Designing a nanobody against a BrnT family toxin

The target is a BrnT family toxin from the Microgenomates group: MTRIKIKKLVWDEWNIKHIEKHNATVREAEEAVKNFITHIKGKNGRYIAMGRSGTRLMSLVVRRISAGVYYPVSVRDSSRKERKEIYEKEKV

The starting nanobody, numbered sequentially along its chain: QVQLVESGGGLVQAGGSLRLSCTASGRTISTYSMAWFRQAPGKEREFLATVGPSGIVTYYMDSVKGRFTISRDKGKNTVYLQMDSLKPEDTAVYYCTALDLRSGPYAYWGQGTQVTVSS

Structure prediction before any mutation:
């Protein structure tokens, strides 16, 4: 399984405003990437990166722009299905 | 369909400055975010900076933050990259591109403009 490495998120007027619809902020998204847990491959070259901002489990729908640089199309609370994936990865 | 033409590249001494221009034609890009990338020989394309449709919201990679400034015209079909305190490591072909959410981010590419920084 190839693990994506997110070094930088790119923010613009559109995606900052778009994530507010899910009560998410740039700060929370950046924290979730720093506390990265796992990812899954989505459709059309997208990835769903999953991580924590404090106690909040977050999912970032991202597209790769260049090596280590990703564009968040959406940031939200992780779904029930995604939370199950996260918990399984955190088990030993 | 968007056509992008970069210009303003050239040979410059280390510590110098250069201003790149990118002019878009074809479809209106006034609602798109615009970005600059570069590619040095033998390396992948590197994202540098982006500017939103308003011209106000900008983001920079740490490697160029404080040295490079991205901007765009009020008409929004021309984007600039002001490059100050240039280093030999900045030598590359520089490309501008537009964010198109339908085709995926930053799908349109021009021929680029060569920047060479001598020591």
């Amino acid at each position: 399984m190839t693990r994506i490495k997110i070094k930088k998120l790119v923010w613009d007027e559109w995606n900052i405003k778009h994530i507010e619809k899910h009560n998410a902020t740039v700060r929370e998204a950046e924290e979730a990437v720093k506390n990265f847990i796992t990812h899954i491959k989505g459709k059309n070259g997208r990835y769903i990166a999953m991580g924590r901002s404090g106690t909040r489990l977050m999912s970032l729908v991202v597209r790769r722009i260049s090596a280590g640089v990703y564009y968040p199309v959406s940031v939200r609370d992780s779904s029930r299905k995604e939370r199950k994936e996260i918990y399984e990865k955190e088990k030993v | 369909q968007v056509q992008l033409v970069e210009s303003g590249g050239g040979l410059v001494q280390a510590g110098g400055s250069l201003r790149l221009s990118c002019t878009a034609s074809g479809r209106t890009i006034s609602t798109y975010s615009m970005a600059w990338f570069r590619q040095a020989p033998g390396k992948e394309r590197e994202f540098l900076a982006t500017v939103g449709p308003s011209g106000i919201v900008t983001y920079y990679m740490d490697s160029v933050k404080g040295r490079f400034t991205i901007s765009r015209d009020k008409g929004k079909n021309t984007v600039y990259l002001q490059m100050d305190s240039l280093k030999p490591e900045d030598t590359a072909v520089y490309y501008c591109t537009a964010l198109d959410l339908r085709s995926g981010p930053y799908a349109y590419w021009g021929q680029g403009t060569q920047v060479t920084v001598s020591s």

Every structure here, and every gain, loss or tie, is computed rather than measured.

What happens to the starting baseline with histidine in place of Ser33 in CDR1 and valine in place of Leu99 in CDR3?

Result: The candidate ranks worse and has no reliable pose. Ser33 hydrogen-bonds to the target's Asp12, whereas Leu99 has no steady contact. Histidine may be too bulky to replace serine, but the swaps cannot be separated.

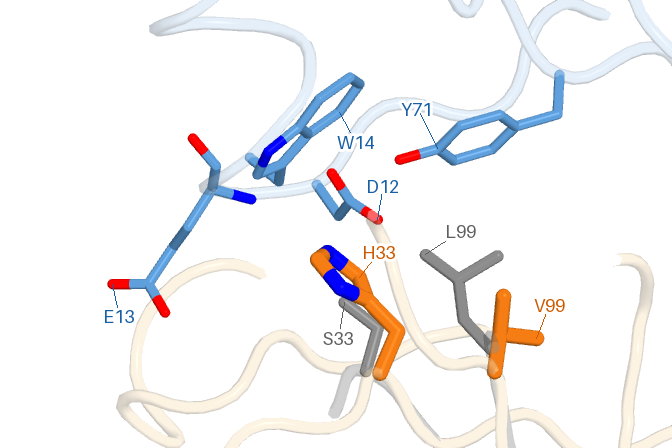
His33 and Val99 laid onto the earlier pose near target Asp12, Glu13, Trp14 and Tyr71, with old side chains gray, new ones orange and target residues blue. Only one of the repeated predictions is pictured each time, with dashes for its possible hydrogen bonds; the discussion ignores those that don't recur across predictions.

How about lysine in place of Ser33, with leucine in place of Pro53 and histidine in place of Tyr59 in CDR2?

Result: It ranks far worse, with no dependable pose. Besides the Ser33 bond, this risks Pro53's packing on target Glu13 and Tyr59's on target Trp11. Lysine complements aspartate's charge but may be too long here.

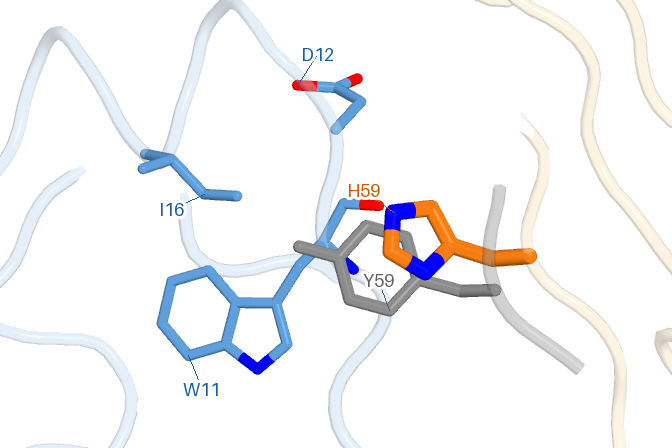
Histidine in place of Tyr59, with target Trp11, Asp12 and Ile16.

What comes of asparagine in place of Ser54 and histidine in place of Val57, both in CDR2?

Result: The ranking holds roughly level. Asn54 rests against target Glu13 without serine's hydrogen bonds, and His57 keeps valine's contact with Glu13 but not with target Asp12. Those losses seem affordable, but the baseline stays.

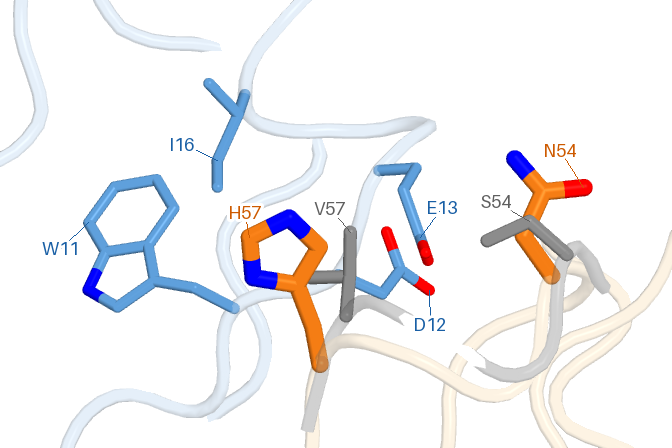
Asn54 and His57 with target Trp11, Asp12, Glu13 and Ile16.

How does the nanobody fare with aspartate in place of Ser33, glycine in place of Ser54 and arginine in place of Leu99?

Result: It is predicted to bind far more weakly, and its placement is uncertain. Asp33 would plausibly repel target Asp12, while glycine lacks the hydroxyl that Ser54 offers target Glu13.

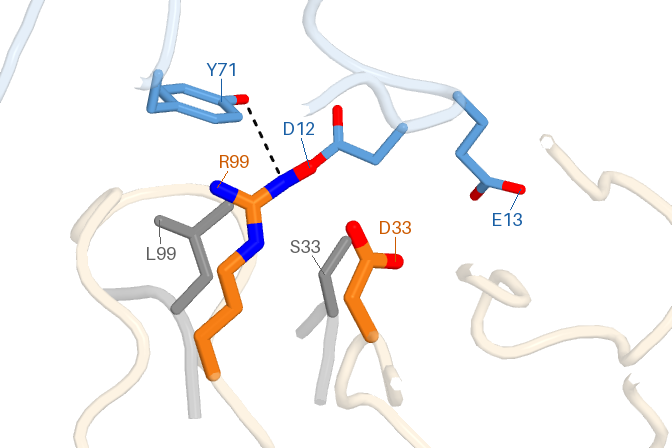
Arg99 and Asp33 with target Asp12, Glu13 and Tyr71.

In CDR3, what follows from phenylalanine in place of Leu101 and glutamate in place of Gly104?

Result: The ranking hardly moves. Phe101 keeps leucine's packing on the target's Tyr71, reaches its Ile65 and gains a backbone hydrogen bond with its Arg63. Glu104 leans on Arg63, which glycine only grazes. The contacts do not explain the tie, and neither swap is kept.

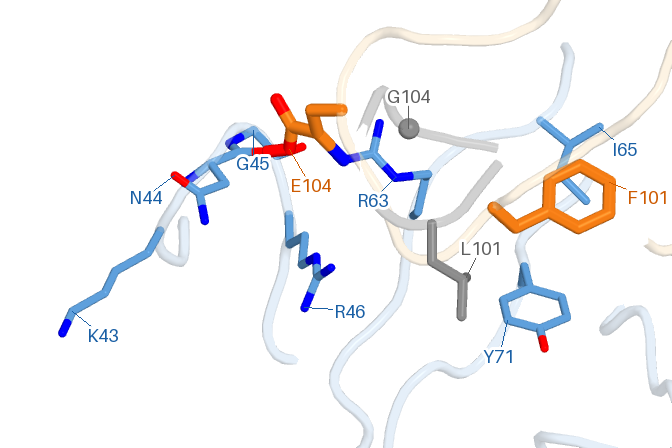
Phe101 and Glu104 near target Arg63, Ile65 and Tyr71, with the old binder laid onto the new pose.

What about alanine in place of Pro53, arginine in place of Leu99 and, in CDR3, threonine in place of Tyr106?

Result: This candidate ranks worse and cannot be placed confidently. Pro53 lies against target Glu13, and Tyr106 just brushes target Ile65. Every swap of Leu99 so far accompanies an uncertain pose, so it may support the loop, though it never changes alone.

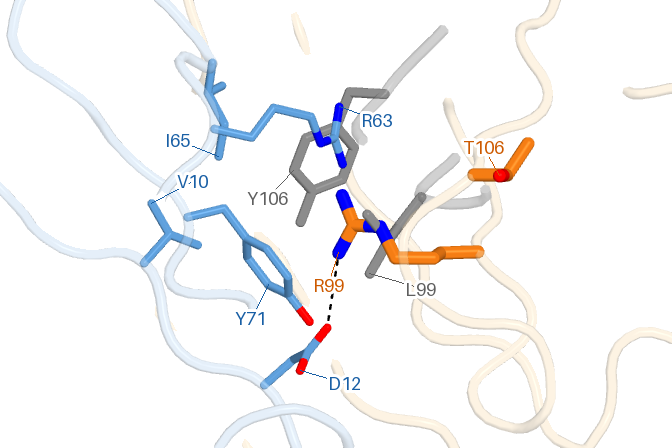
Arg99 and Thr106 with target Asp12, Arg63, Ile65 and Tyr71.

What is the effect of arginine in place of Leu101 and leucine in place of Pro105, both in CDR3?

Result: The modelled interface improves, and this becomes the baseline. Position 101 trades target Tyr71 for target Trp14, whose ring can accommodate a long, positive side chain. Leu105 settles against target Arg63, which proline scarcely reaches. Either swap could supply the gain.

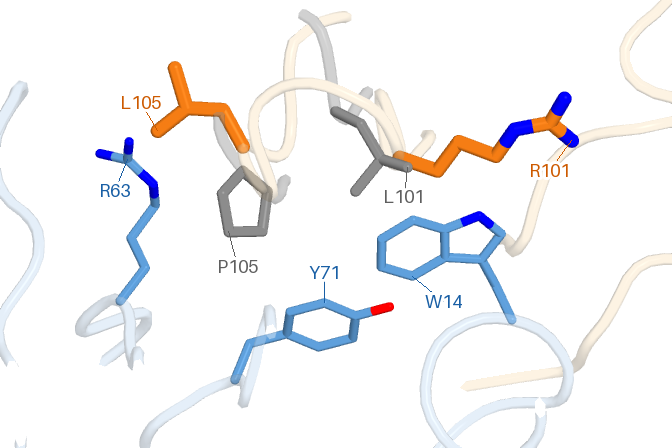
Arg101 and Leu105 with target Trp14, Arg63 and Tyr71.

How does this baseline respond to asparagine in place of Ser33, plus aspartate in place of Gly52 and tryptophan in place of Tyr59 in CDR2?

Result: The modelled interface deteriorates. Asn33 preserves the bond to target Asp12, and Trp59 keeps target Lys8 while exchanging target Trp11 for Val10. Asp52, however, brings a negative charge close to target Glu13, which loses its bonds to Ser54 and its contact with Val57. Repulsion is a likely contributor.

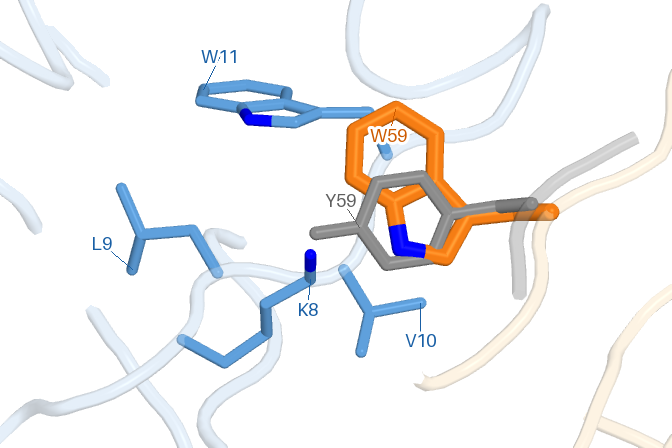
Tryptophan in place of Tyr59, with target Lys8, Leu9, Val10 and Trp11.

And with asparagine in place of Gly52 and isoleucine in place of Leu105?

Result: The candidate ranks far worse, without a trustworthy pose. Gly52 skims target Glu13, and since asparagine is neutral, the trouble at 52 may be space or backbone shape as well as charge. Isoleucine's branching could also disturb Leu105's fit against target Arg63.

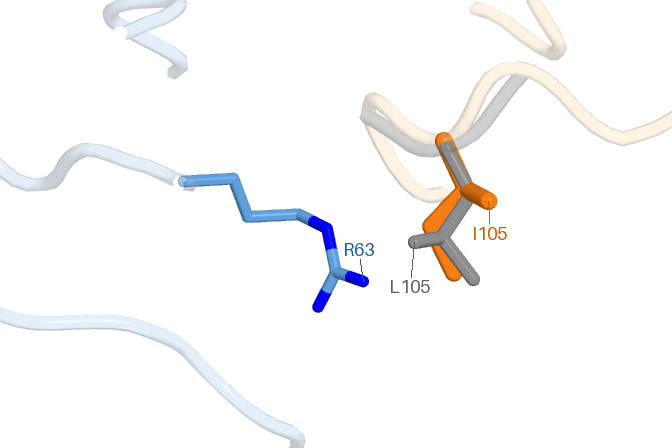
Isoleucine in place of Leu105, with target Arg63.

What do threonine in place of Ser103 and phenylalanine in place of Tyr106 do in CDR3?

Result: Predicted binding is about the same, so the baseline stands. Thr103 retains serine's backbone hydrogen bond with target Arg63. Phe106 packs against target Ile65 as tyrosine now does, suggesting that the hydroxyl is dispensable.

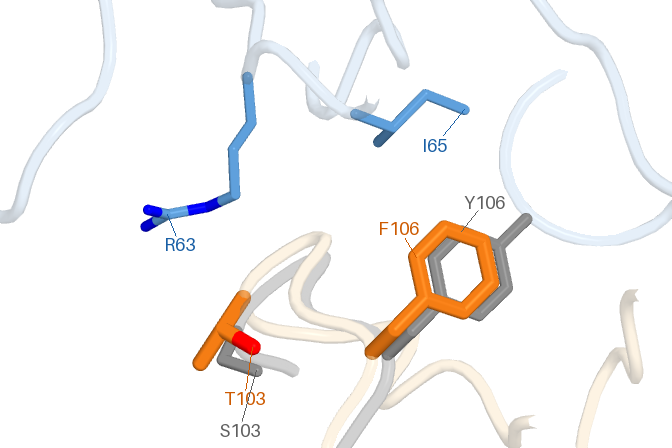
Thr103 and Phe106 with target Arg63 and Ile65.

Where do asparagine in place of Arg101, tyrosine in place of Leu105 and aspartate in place of Tyr106 lead?

Result: Binding is predicted to weaken. Asn101 keeps target Trp14, adds packing on target Tyr71 and Val73, and hydrogen-bonds to target Arg63 and Tyr71. But Tyr105 only grazes Arg63, and Asp106 gives up target Ile65. Framework Phe47 also loses a backbone bond with target Ser66, and Leu99 its contact with Tyr71. These losses probably outweigh the new bonds.

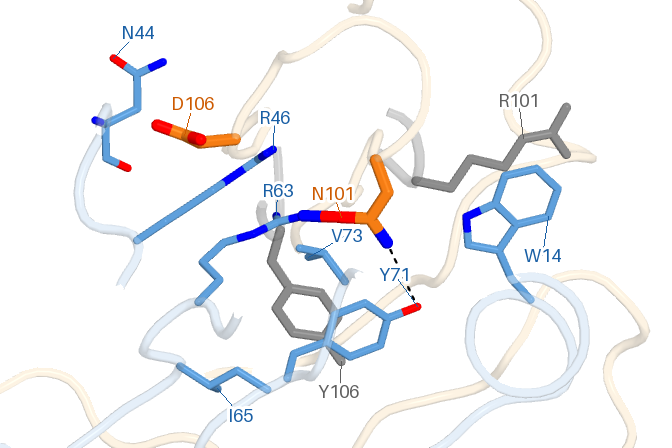
Asn101 and Asp106 with target Trp14, Arg63, Ile65, Tyr71 and Val73.

What changes with lysine in place of Arg101 and threonine in place of Ser103?

Result: The modelled interface is no better or worse to speak of, and the baseline remains. Lysine, also long and positive, lies on target Trp14 as arginine does. Thr103 loses the backbone bond with target Arg63 this time, at no evident cost.

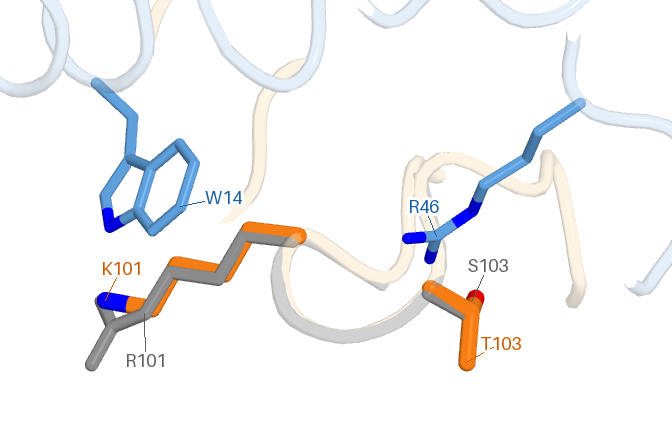
Thr103 and Lys101 with target Trp14 and Arg46.

How does the design do with tyrosine in place of Ser33, phenylalanine in place of Tyr59 and serine in place of Tyr106?

Result: Predicted binding is much weaker, and no convincing pose emerges. Tyr33 may crowd target Asp12, and serine lacks the ring that covers target Ile65. Phenylalanine could in principle keep Tyr59's packing on target Lys8 and Trp11, but its effect is not isolated.

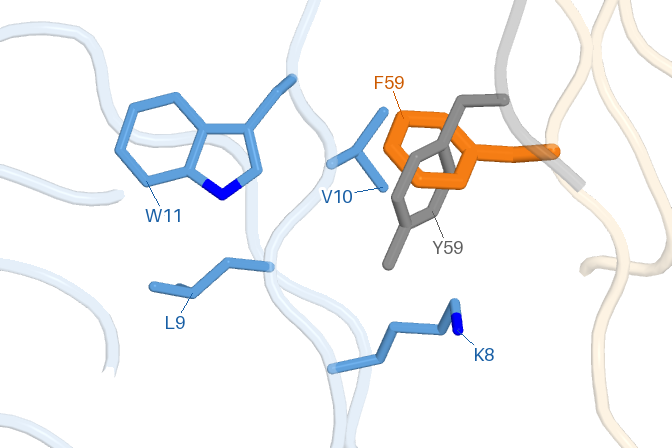
Phenylalanine in place of Tyr59, with target Lys8, Leu9, Val10 and Trp11.

What results from lysine in place of Ser54 and asparagine in place of Arg101?

Result: The candidate is predicted to bind more tightly and takes over as the baseline. Lys54 packs against target Glu13, a suitable charge match, and although serine's bonds go, the binder's Ile56 and Val57 gain backbone bonds with Glu13. Asn101 keeps target Trp14 and hydrogen-bonds to target Asp12 and Tyr71. Its earlier setback may reflect the swaps at 105 and 106, but neither swap here can claim the gain alone.

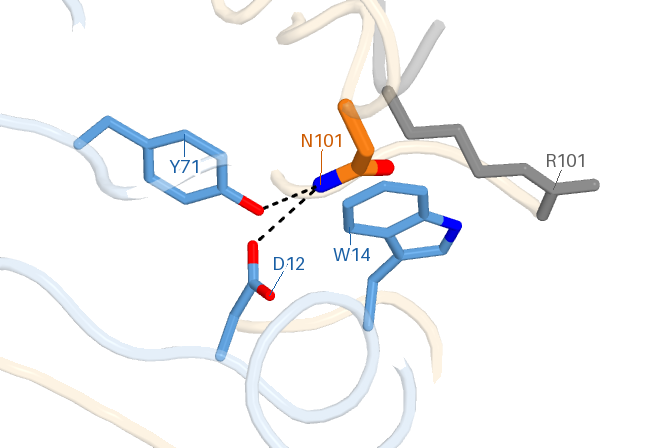
Asparagine in place of Arg101, with target Asp12, Trp14 and Tyr71.

What about isoleucine in place of Val57, threonine in place of Ser103 and phenylalanine in place of Tyr106?

Result: It ranks better, and all three swaps enter the baseline. Each keeps its predecessor's partners on the target: Asp12 and Glu13 for Ile57, Arg63 for Thr103, and Ile65 for Phe106. In the framework, Phe47 gains target Val69 but loses target Val10 and Ser66, and Glu44 loses its salt bridge to target Arg64. The contacts leave the gain unexplained. Thr103 and Phe106 were neutral on an earlier baseline, which points tentatively to the larger Ile57.

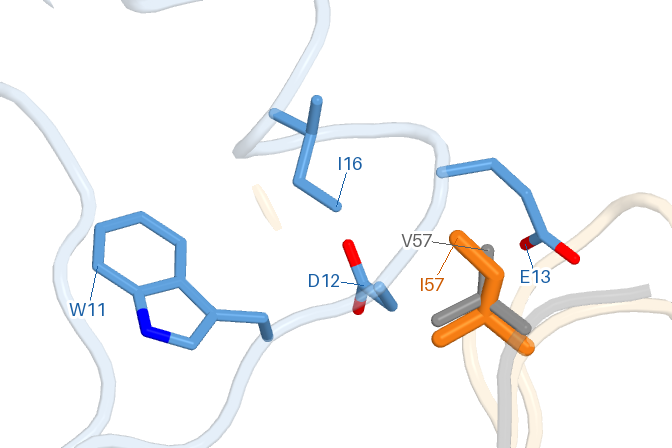
Isoleucine in place of Val57, with target Trp11, Asp12, Glu13 and Ile16.

In CDR2, what happens with tyrosine in place of Gly55 and lysine in place of Ile57?

Result: The modelled interface deteriorates sharply. Gly55's light touch on target Glu13 disappears, as do Ile57's packing on target Asp12 and Glu13 and its backbone bond with the latter. Neither replacement holds a steady contact. Losing glycine may distort the turn, and lysine's charge evidently does not compensate.

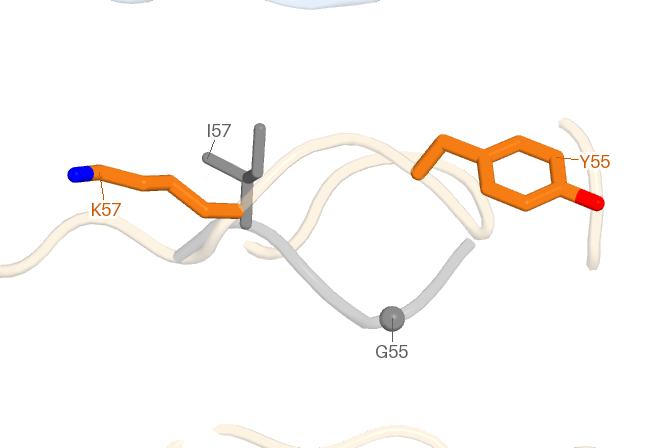
Lys57 and Tyr55, with the old binder laid onto the new pose.

The best design carries Lys54, Ile57, Asn101, Thr103, Leu105 and Phe106, ranks far better than the start and has a confidently predicted interface: QVQLVESGGGLVQAGGSLRLSCTASGRTISTYSMAWFRQAPGKEREFLATVGPKGIITYYMDSVKGRFTISRDKGKNTVYLQMDSLKPEDTAVYYCTALDNRTGLFAYWGQGTQVTVSS

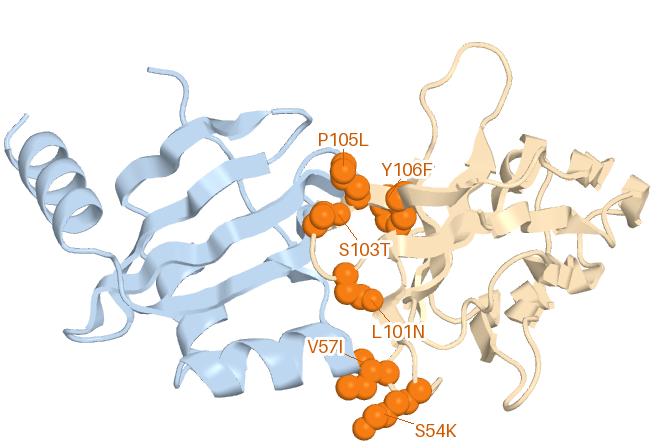
The final complex, with the target pale blue, the binder pale orange and side chains that differ from the start as orange spheres.

Around the target's Asp12, Glu13 and Trp14, the predictions favor a small hydrogen-bonding residue at binder position 33, Lys54 alongside backbone bonds from 56 and 57, and a branched hydrophobic side chain at 57. At 101 they favor an amide that links target Asp12 and Tyr71 while resting on Trp14. Along the target's strands, they favor Leu105 against Arg63, an aromatic ring at 106 against Ile65, and Leu99 against Tyr71, with serine or threonine at 103. The binder's framework adds Phe47 and Met61 on target Val69 and a salt bridge from Asp62 to target Lys8.

Though the evidence comes from combined swaps, the predictions argue against bulk or charge at 33, acidic residues beside the target's Asp12 and Glu13, small polar residues at 106, and replacing the binder's Gly52, Pro53, Gly55, Tyr59 or Leu99.